The binder, a nanobody, covered a surface of the DUF2203 domain-containing protein from Candidatus Woesearchaeota where helices lie beside strands and their connecting loops. The helices present leucines and tyrosines among charged side chains, while the strands and loops mix hydrophobic residues with several aspartates. All structures and changes in binding described here came from computation, not experiment.

Target sequence: MKTFSIEQAERLLPSVDKLVRKAQRLRDKVEWILESHEPVVEVNNETGFHLFVTEQVKVNREFHQLYYKLYGVLEKLAELGVIVTDIDEGLIDFPFKMNGREVLLCWQQGEDKLRFWREFDSALDERKPIVDMDELFAEDKRL

Starting nanobody: QVQLQESGGGLVQPGGSLRLSCAASGTFFKFNRMGWYRQAPGKERELVASIAWFPYTYYAESVEGRFTISRDNVKNTLYLQMNSLKPEDTAMYYCRDNTGISWGQGTQVTVSS

Predicted starting complex, target first:
Amino acid sequence: MKTFSIEQAERLLPSVDKLVRKAQRLRDKVEWILESHEPVVEVNNETGFHLFVTEQVKVNREFHQLYYKLYGVLEKLAELGVIVTDIDEGLIDFPFKMNGREVLLCWQQGEDKLRFWREFDSALDERKPIVDMDELFAEDKRL
Amino acid sequence: QVQLQESGGGLVQPGGSLRLSCAASGTFFKFNRMGWYRQAPGKERELVASIAWFPYTYYAESVEGRFTISRDNVKNTLYLQMNSLKPEDTAMYYCRDNTGISWGQGTQVTVSS
Repeated sequence: MKTFSIEQAERLLPSVDKLVRKAQRLRDKVEWILESHEPVVEVNNETGFHLFVTEQVKVNREFHQLYYKLYGVLEKLAELGVIVTDIDEGLIDFPFKMNGREVLLCWQQGEDKLRFWREFDSALDERKPIVDMDELFAEDKRL
Repeated sequence: QVQLQESGGGLVQPGGSLRLSCAASGTFFKFNRMGWYRQAPGKERELVASIAWFPYTYYAESVEGRFTISRDNVKNTLYLQMNSLKPEDTAMYYCRDNTGISWGQGTQVTVSS
């Protein structure tokens, strides 16, 4: 699994922010179609495949074009090695190794740098401030 | 706001299987990171499995290879397929999205001979 240094993750923030904003715009349009139309056929699975067919050919074409673009943006985020934790709130996690264990550097849209981390198994409200970077890595620097 | 309801727990013998379900409401379910947690008597709550958008999955070491997390985005339902159940899997199981703070009622899984 790819892990980041804090510096690597912070250099990506402008690109991540741009992708998240695009994903949010595309998600809004897709969601509006899903809420505004009744499908005659729908298949939607965890592998990212989503077929949505209504009685209106124009709606069907628009849905699949938007969904393809949204999927492409989410793939670009995944290729960067980040985790999209909540697209609506703009929450992105960067896998990070701290003292030999994996944790998450937490970024929320609107933040200009990384200020929080959390245990991989914790929720957002359990995130902790990054208060001393040298102390966090002192034990691993001798490797 | 997403509302979550767990179901599918029960009493099962060691080696048995159960499938837990978590019904969600709201429009944001399919893009968010979701997880199953469990709490055994006298222990702290722990993450068992999580799934994020575009198939990032995590499994606790104690359940890897036996449990499978999945979701159905049409039904807005999160699943946990639990195979080869052991007595130490006995716990109250909860689903949670990472944007919410509240825990639901949970569903009890009891594995005993």

Residues are numbered sequentially along each chain, not by an antibody scheme. Each step made one or more swaps in the reference, meaning the best nanobody so far, and was compared with it.

## Step 1: positions 32 and 54

Methionine went in place of Asn32 in CDR1, which hydrogen-bonded to target Asp86, and leucine in place of Phe54 in CDR2, which lay against target Tyr71 and Glu75. The variant was predicted to bind more weakly and was dropped. It had no reliable pose, so blaming either the lost amide or the lost ring would be a guess.

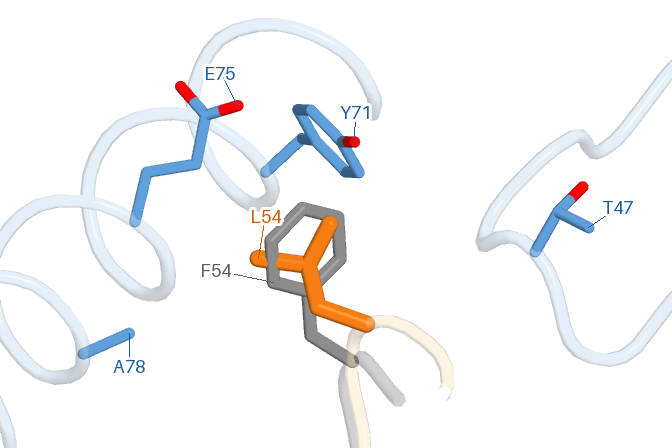
Leucine in place of Phe54 near target Tyr71, Glu75 and Ala78, with the old side chain gray, the new one orange and target residues blue. Here and below, any dashes link polar atoms that lie close in one sampled model; the text follows the consensus of the predictions, so the two can differ.

## Step 2: positions 32 and 56

Aspartate was put in place of both Asn32, the partner of target Asp86, and Tyr56, which grazed target Val82 from CDR2. The predicted effect was negative. The geometry was uncertain, but an acid at position 32 would plausibly repel the aspartate to which asparagine could donate a hydrogen bond.

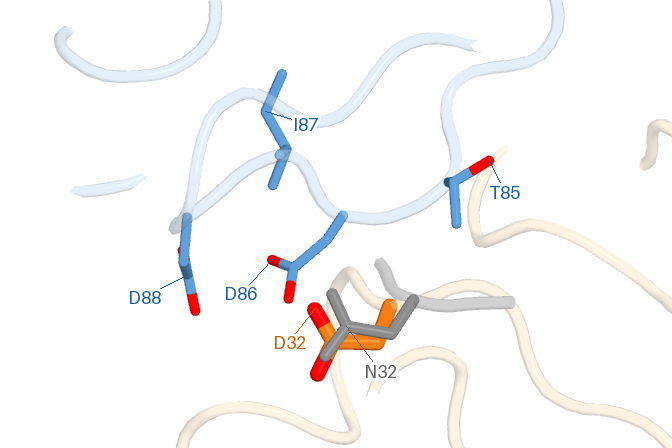
Aspartate in place of Asn32, beside target Thr85, Asp86, Ile87 and Asp88.

## Step 3: positions 27, 33, 54 and 56

CDR1 took valine in place of Thr27, which brushed target Glu31, and serine in place of Arg33, which hydrogen-bonded to the target backbone at Thr85 and Phe120. CDR2 took tyrosine in place of Phe54, against target Tyr71 and Glu75, and phenylalanine in place of Tyr56, near target Val82. The modelled interaction got weaker, with no dependable structure. Serine lacks arginine's reach and charge, though any of the swaps could have contributed.

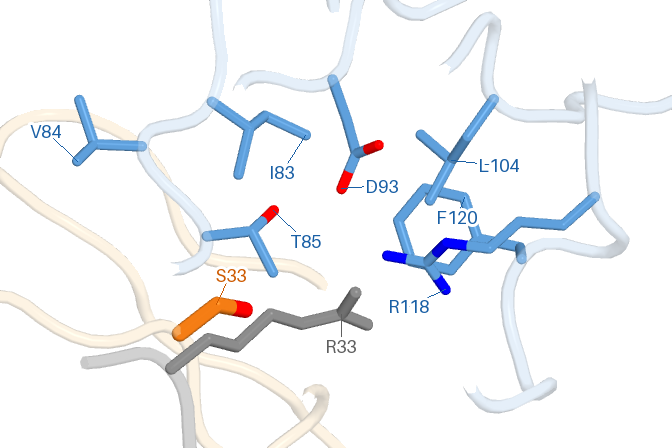
Serine in place of Arg33, with target Thr85, Asp93, Arg118 and Phe120.

## Step 4: positions 30 and 32

This step put tyrosine in place of Lys30, a CDR1 residue just reaching target Asn44 and His50, and valine in place of Asn32, bonded to target Asp86. The pair was computed to be unfavorable. No pose could be trusted, but valine's side chain cannot form hydrogen bonds, which again suggested a role for the amide.

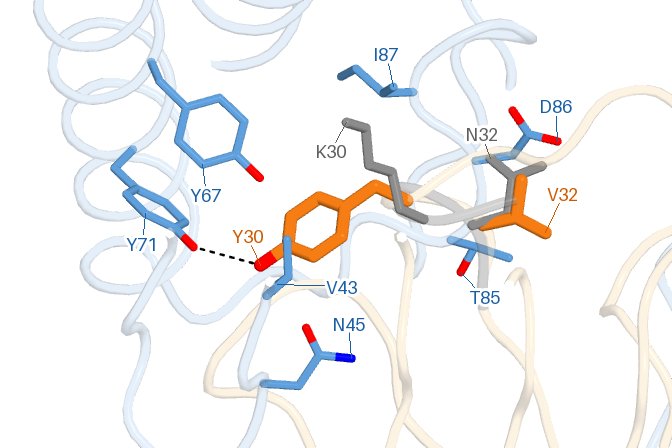
Tyrosine in place of Lys30 and valine in place of Asn32, with target Asn45, Tyr67 and Asp86.

## Step 5: positions 28 and 58

Valine was tried in place of Phe28 in CDR1, which had no lasting target contact, with proline in place of Tyr58 in CDR2, which rested on target Phe120. This design was predicted to bind worse and could not be placed with confidence. Proline may have both removed an aromatic contact and strained the binder's backbone.

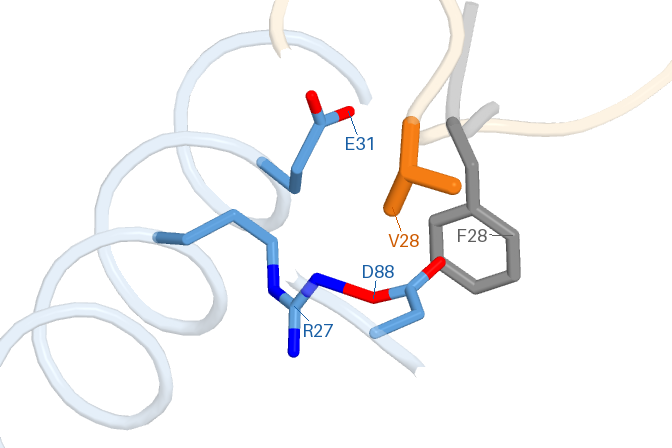
Valine in place of Phe28, with target Arg27, Glu31 and Asp88.

## Step 6: positions 28, 56, 58 and 101

The swaps were glutamine in place of the unengaged Phe28, glycine in place of Tyr56, glutamate in place of Tyr58 and, in CDR3, arginine in place of Ile101. Tyr58 leaned on target Phe120, while Tyr56 and Ile101 only skimmed target Val82 and Asp125, respectively. Weaker binding was predicted. The new contacts were unresolved, although stripping out aromatic rings probably cost hydrophobic packing.

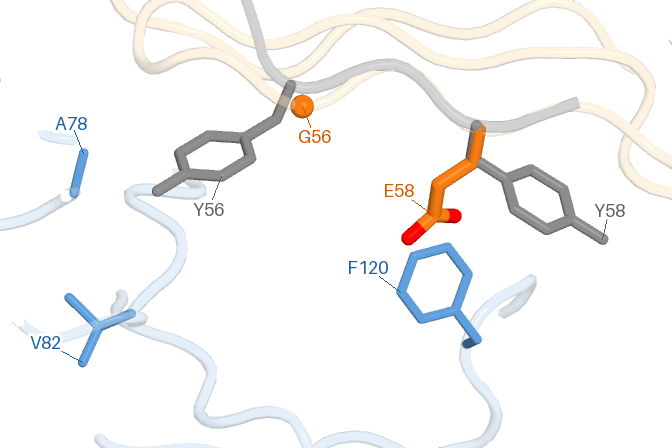
Glycine in place of Tyr56 and glutamate in place of Tyr58, overlaid on the earlier pose near target Ala78, Val82 and Phe120.

## Step 7: positions 28, 31, 33 and 98

Tyrosine went in place of both Phe28 and Arg33, glutamate in place of Phe31, and isoleucine in place of Asn98 in CDR3. Phe28 had no steady partner, Phe31 met target Arg27, and Arg33 and Asn98 both touched target Thr85. The combination was computed to be unfavorable. Without a credible pose, the contacts could not explain why.

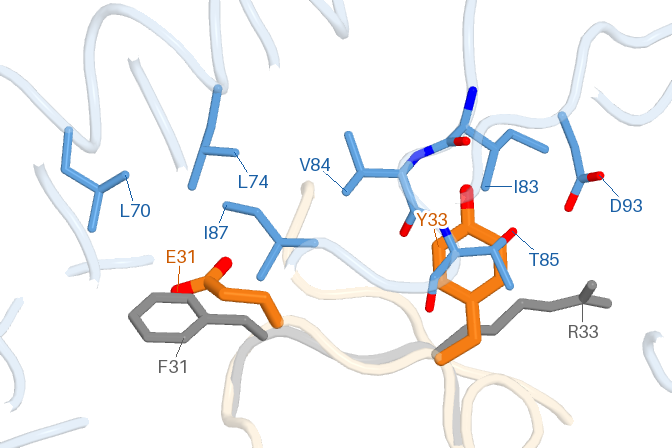
Tyrosine in place of Arg33 and glutamate in place of Phe31, overlaid on the earlier pose with target Leu70, Leu74, Thr85 and Asp93.

## Step 8: position 33

The only swap was lysine in place of Arg33, which bonded to the target backbone at Thr85 and Phe120 and sat near the like charge of target Arg118. Predicted binding was about unchanged, and arginine stayed. The pose was uncertain, but the result suggested that another long, positive side chain can serve here.

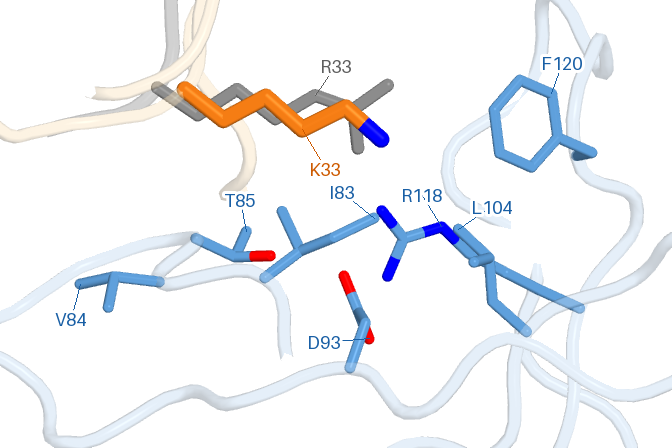
Lysine in place of Arg33, among target Thr85, Asp93, Arg118 and Phe120.

## Step 9: positions 28, 33, 56 and 96

Tryptophan in place of Phe28 and phenylalanine in place of Tyr56 altered residues with little target contact. They came with proline in place of Arg33, paired with target Thr85, and tyrosine in place of Arg96, which formed a salt bridge from CDR3 to target Asp125. The predicted effect was negative, and no clear pose emerged. Proline lacks a backbone NH and may have disrupted the pairing, while tyrosine cannot keep a salt bridge.

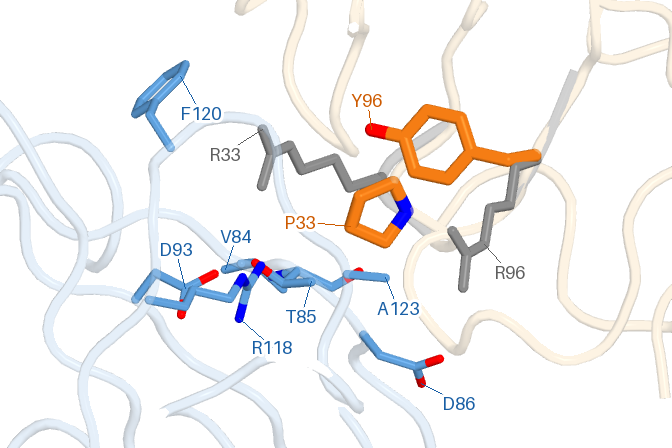
Proline in place of Arg33 and tyrosine in place of Arg96, overlaid on the earlier pose with target Thr85, Asp93, Phe120 and Ala123.

## Step 10: positions 28, 33, 58 and 96

This variant had tyrosine in place of Phe28, valine in place of Arg33, aspartate in place of Tyr58 and glycine in place of Arg96. The last three had engaged target Thr85, Phe120 and Asp125, respectively. It was predicted to bind worse, leaving the starting design as the reference. Its placement was doubtful, but removing positive charges and adding an acid probably suited this aspartate-rich surface poorly.

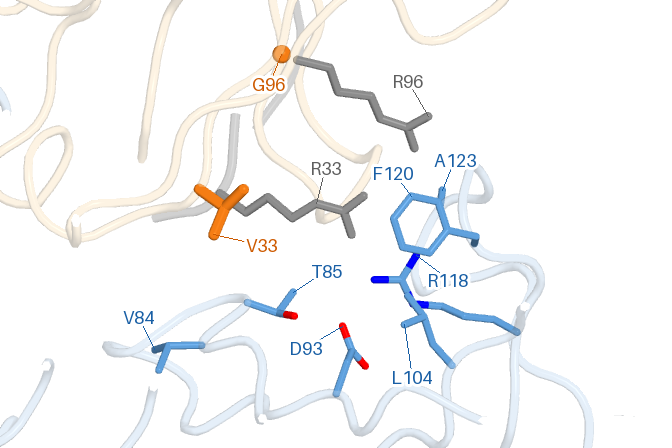
Valine in place of Arg33 and glycine in place of Arg96, with target Thr85, Asp93, Phe120 and Ala123.

## Step 11: position 53

Phenylalanine went in place of Trp53, a CDR2 residue lying on target Leu74. The design was predicted to bind more tightly and became the reference. Phe53 met both Tyr71 and Leu74 on the target helix, although binder Asn98 lost its packing against target Thr85. The smaller ring seemed to fit this stretch of helix more closely than the bulky indole.

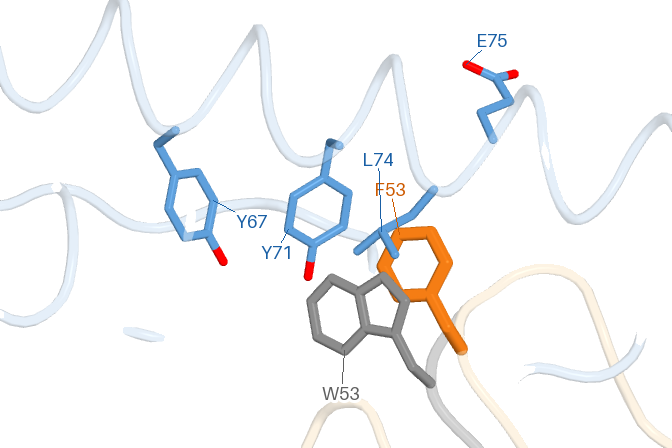
Phenylalanine in place of Trp53, with target Tyr67, Tyr71, Leu74 and Glu75.

## Step 12: positions 100 and 101

CDR3 received arginine in place of Gly100 and glycine in place of Ile101. Both old residues lightly touched target Ala123, and Ile101 also brushed target Asp125. The modelled interaction got weaker, and the pair was discarded. No reliable structure showed why, though moving a glycine may have changed the loop's shape.

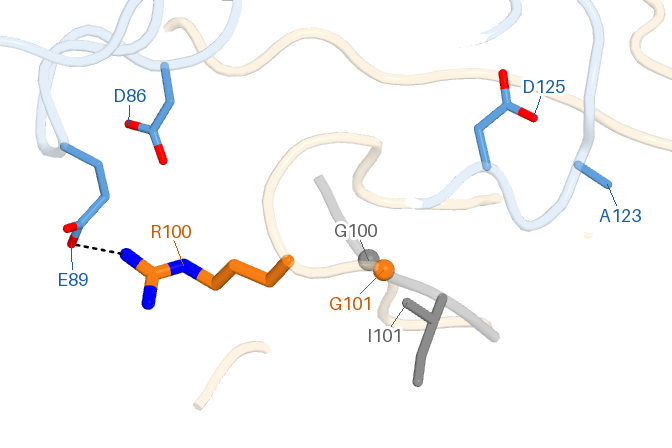
Arginine in place of Gly100 and glycine in place of Ile101, near target Asp86, Ala123 and Asp125.

## Step 13: positions 28 and 31

Arginine was put in place of Phe28, now grazing target Glu31, and glutamate in place of Phe31, which in this reference lay on target Leu70 and Leu74. The predicted effect was roughly neutral, so the reference stood. Arg28 found no stable partner, while the new glutamate rested against target Tyr71 and hydrogen-bonded to it. That bond may have offset the lost hydrophobic contact.

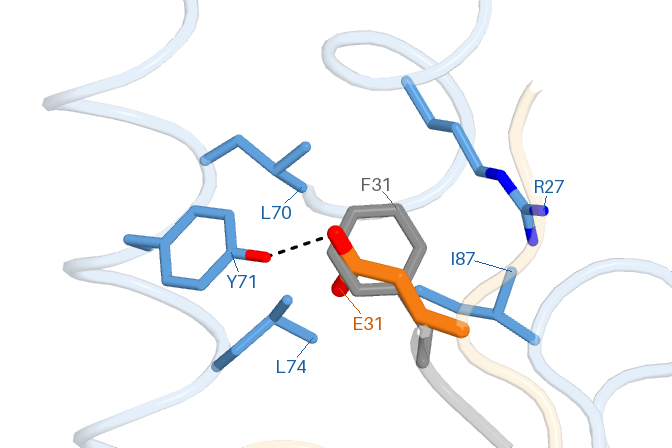
Glutamate in place of Phe31, with target Leu70, Tyr71 and Leu74.

## Step 14: positions 31 and 99

Isoleucine went in place of Phe31, on target Leu70 and Leu74, and serine in place of Thr99, which sat against target Thr85, Asp86 and Leu91 from CDR3. The pair was computed to be favorable and was carried forward.

Ile31 lay between target Leu74 and Ile87, and binder Phe29 gained contact with target Leu70. Ser99 only skimmed target Asp86 and Leu124, and framework residues Tyr37 and Leu47 lost their contacts with target Asp121 and Phe120. A closer hydrophobic fit of CDR1 may have outweighed those losses, but neither swap was tested alone.

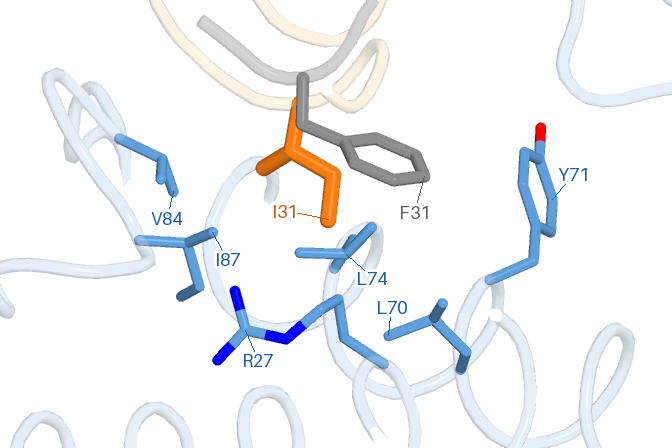
Isoleucine in place of Phe31, among target Leu70, Leu74, Val84 and Ile87.

## Step 15: positions 30 and 55

Valine was tried in place of Lys30, which had no steady contact, along with tryptophan in place of Pro55, which just reached target Ala78 from CDR2. The variant was predicted to bind more weakly and was set aside. Val30 stayed unengaged, Trp55 settled on target Ala78, and binder Thr27 and Phe54 picked up target Glu31 and Tyr71. These added contacts did not explain the outcome.

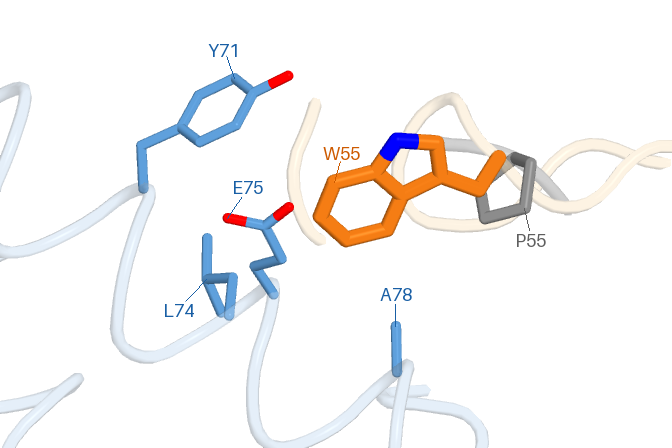
Tryptophan in place of Pro55, near target Tyr71, Glu75 and Ala78.

## Step 16: positions 29, 55, 56 and 98

CDR1 took leucine in place of Phe29, which touched target Arg27, Glu31, Leu34, Tyr67 and Leu70. Glycine went in place of Pro55, near target Ala78, and valine in place of Asn98, on target Thr85. Tryptophan went in place of Tyr56, which now lay against target Met1, Val82 and Ile83 and hydrogen-bonded to the target backbone at Gly81 and Val82. The design was predicted to bind far better and became the reference.

The pose shifted. Leu29 met target Leu70 and Tyr71, while binder Phe28 gained target Arg27, Val30 and Glu31. Trp56 spanned target Met1, Ile83 and Phe120. Gly55 had no steady contact, Val98 hardly reached target Thr85, and binder Arg33 lost its bond to target Phe120. Leucine may have made room for Phe28 while the indole covered more hydrophobic surface, but the gain belonged to the swaps as a group.

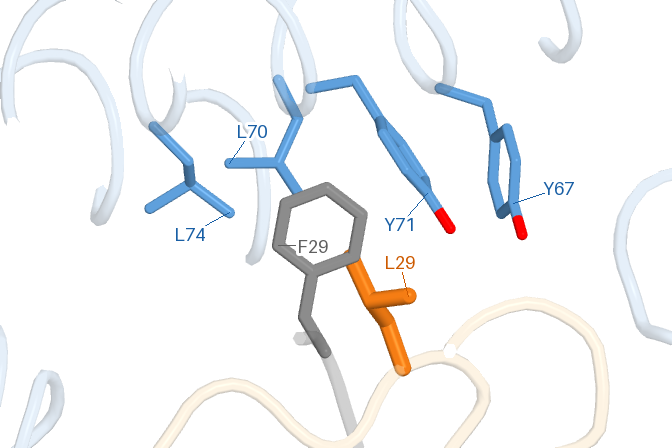
Leucine in place of Phe29, with the old binder overlaid on the new pose beside target Tyr67, Leu70, Tyr71 and Leu74.

## Step 17: position 29

Phenylalanine returned in place of Leu29, which touched target Leu70 and Tyr71. The predicted effect was negative, so leucine stayed. Phe29 lay on target Tyr67 and Leu70, and binder Ile31 gained target Arg27 and Leu70, but binder Phe28 lost target Arg27, Val30 and Tyr67. This isolated swap supported the idea that neighboring rings compete for the same helical patch.

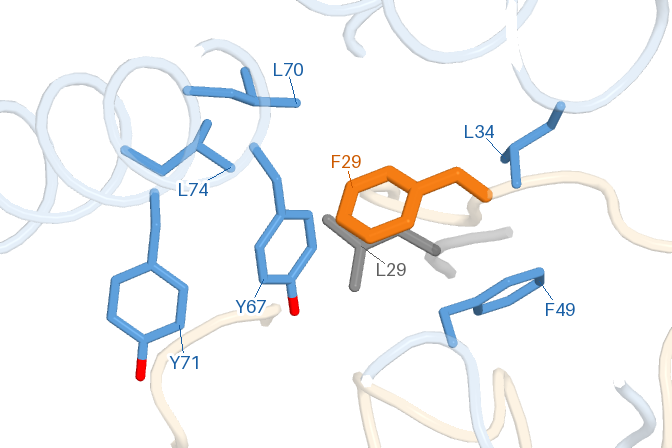
Phenylalanine in place of Leu29, with target Leu34, Phe49, Tyr67, Leu70 and Tyr71.

## Step 18: positions 56 and 99

Valine went in place of Trp56, which covered target Met1, Ile83 and Phe120, and phenylalanine in place of Ser99, which by now hydrogen-bonded to target Asp86 and touched target Leu124. The modelled interaction got far weaker, and neither swap was kept.

Val56 retained only target Ile83. Phe99 spread over target Thr85, Leu91, Arg118 and Leu124 but gave up the hydrogen bond, and binder Phe28 and Leu29 lost some helix contacts. Both the smaller footprint at 56 and the missing hydroxyl at 99 were plausible causes.

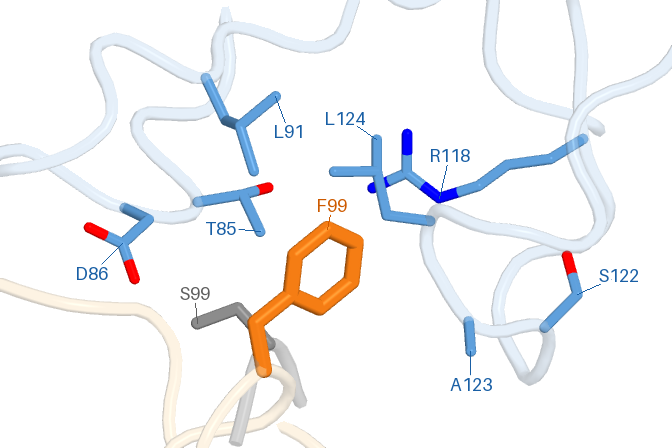
Phenylalanine in place of Ser99, with target Thr85, Asp86, Leu91, Arg118 and Leu124.

## What this target wants from a binder

The best design came from step 16 and was predicted to bind far more tightly than the start. Its confidently modelled interface combined the new residues Leu29, Ile31, Phe53, Gly55, Trp56, Val98 and Ser99.

Final nanobody: QVQLQESGGGLVQPGGSLRLSCAASGTFLKINRMGWYRQAPGKERELVASIAFFGWTYYAESVEGRFTISRDNVKNTLYLQMNSLKPEDTAMYYCRDVSGISWGQGTQVTVSS

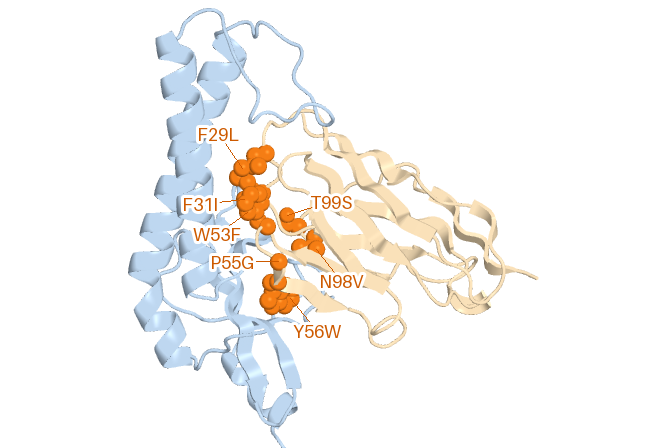
The final complex, with the target pale blue, the binder pale orange and side chains that differ from the start as orange spheres.

Against the target's helices, the predictions favored hydrophobic side chains of matched size: binder Phe28 flanked by aliphatic Leu29 and Ile31, and phenylalanines at 53 and 54 around target Leu74. Near target Phe120 they favored designs with large aromatics, Trp56 and Tyr58.

Along the target's strands, the favored design was polar. Binder Asn32 and Ser99 hydrogen-bonded to target Asp86, while binder Arg33 paired with the backbone of target Val84 and Thr85 and formed a salt bridge with target Asp93. Lysine appeared tolerable at 33, though its pose was uncertain.

Single swaps argued against extra bulk, namely phenylalanine at 29 and tryptophan at 53. Less directly, since the swaps came in groups, the predictions disfavored replacing Asn32 or Tyr58, losing the positive charge at 33 or 96, and combining a small residue at 56 with a bulky one at 99.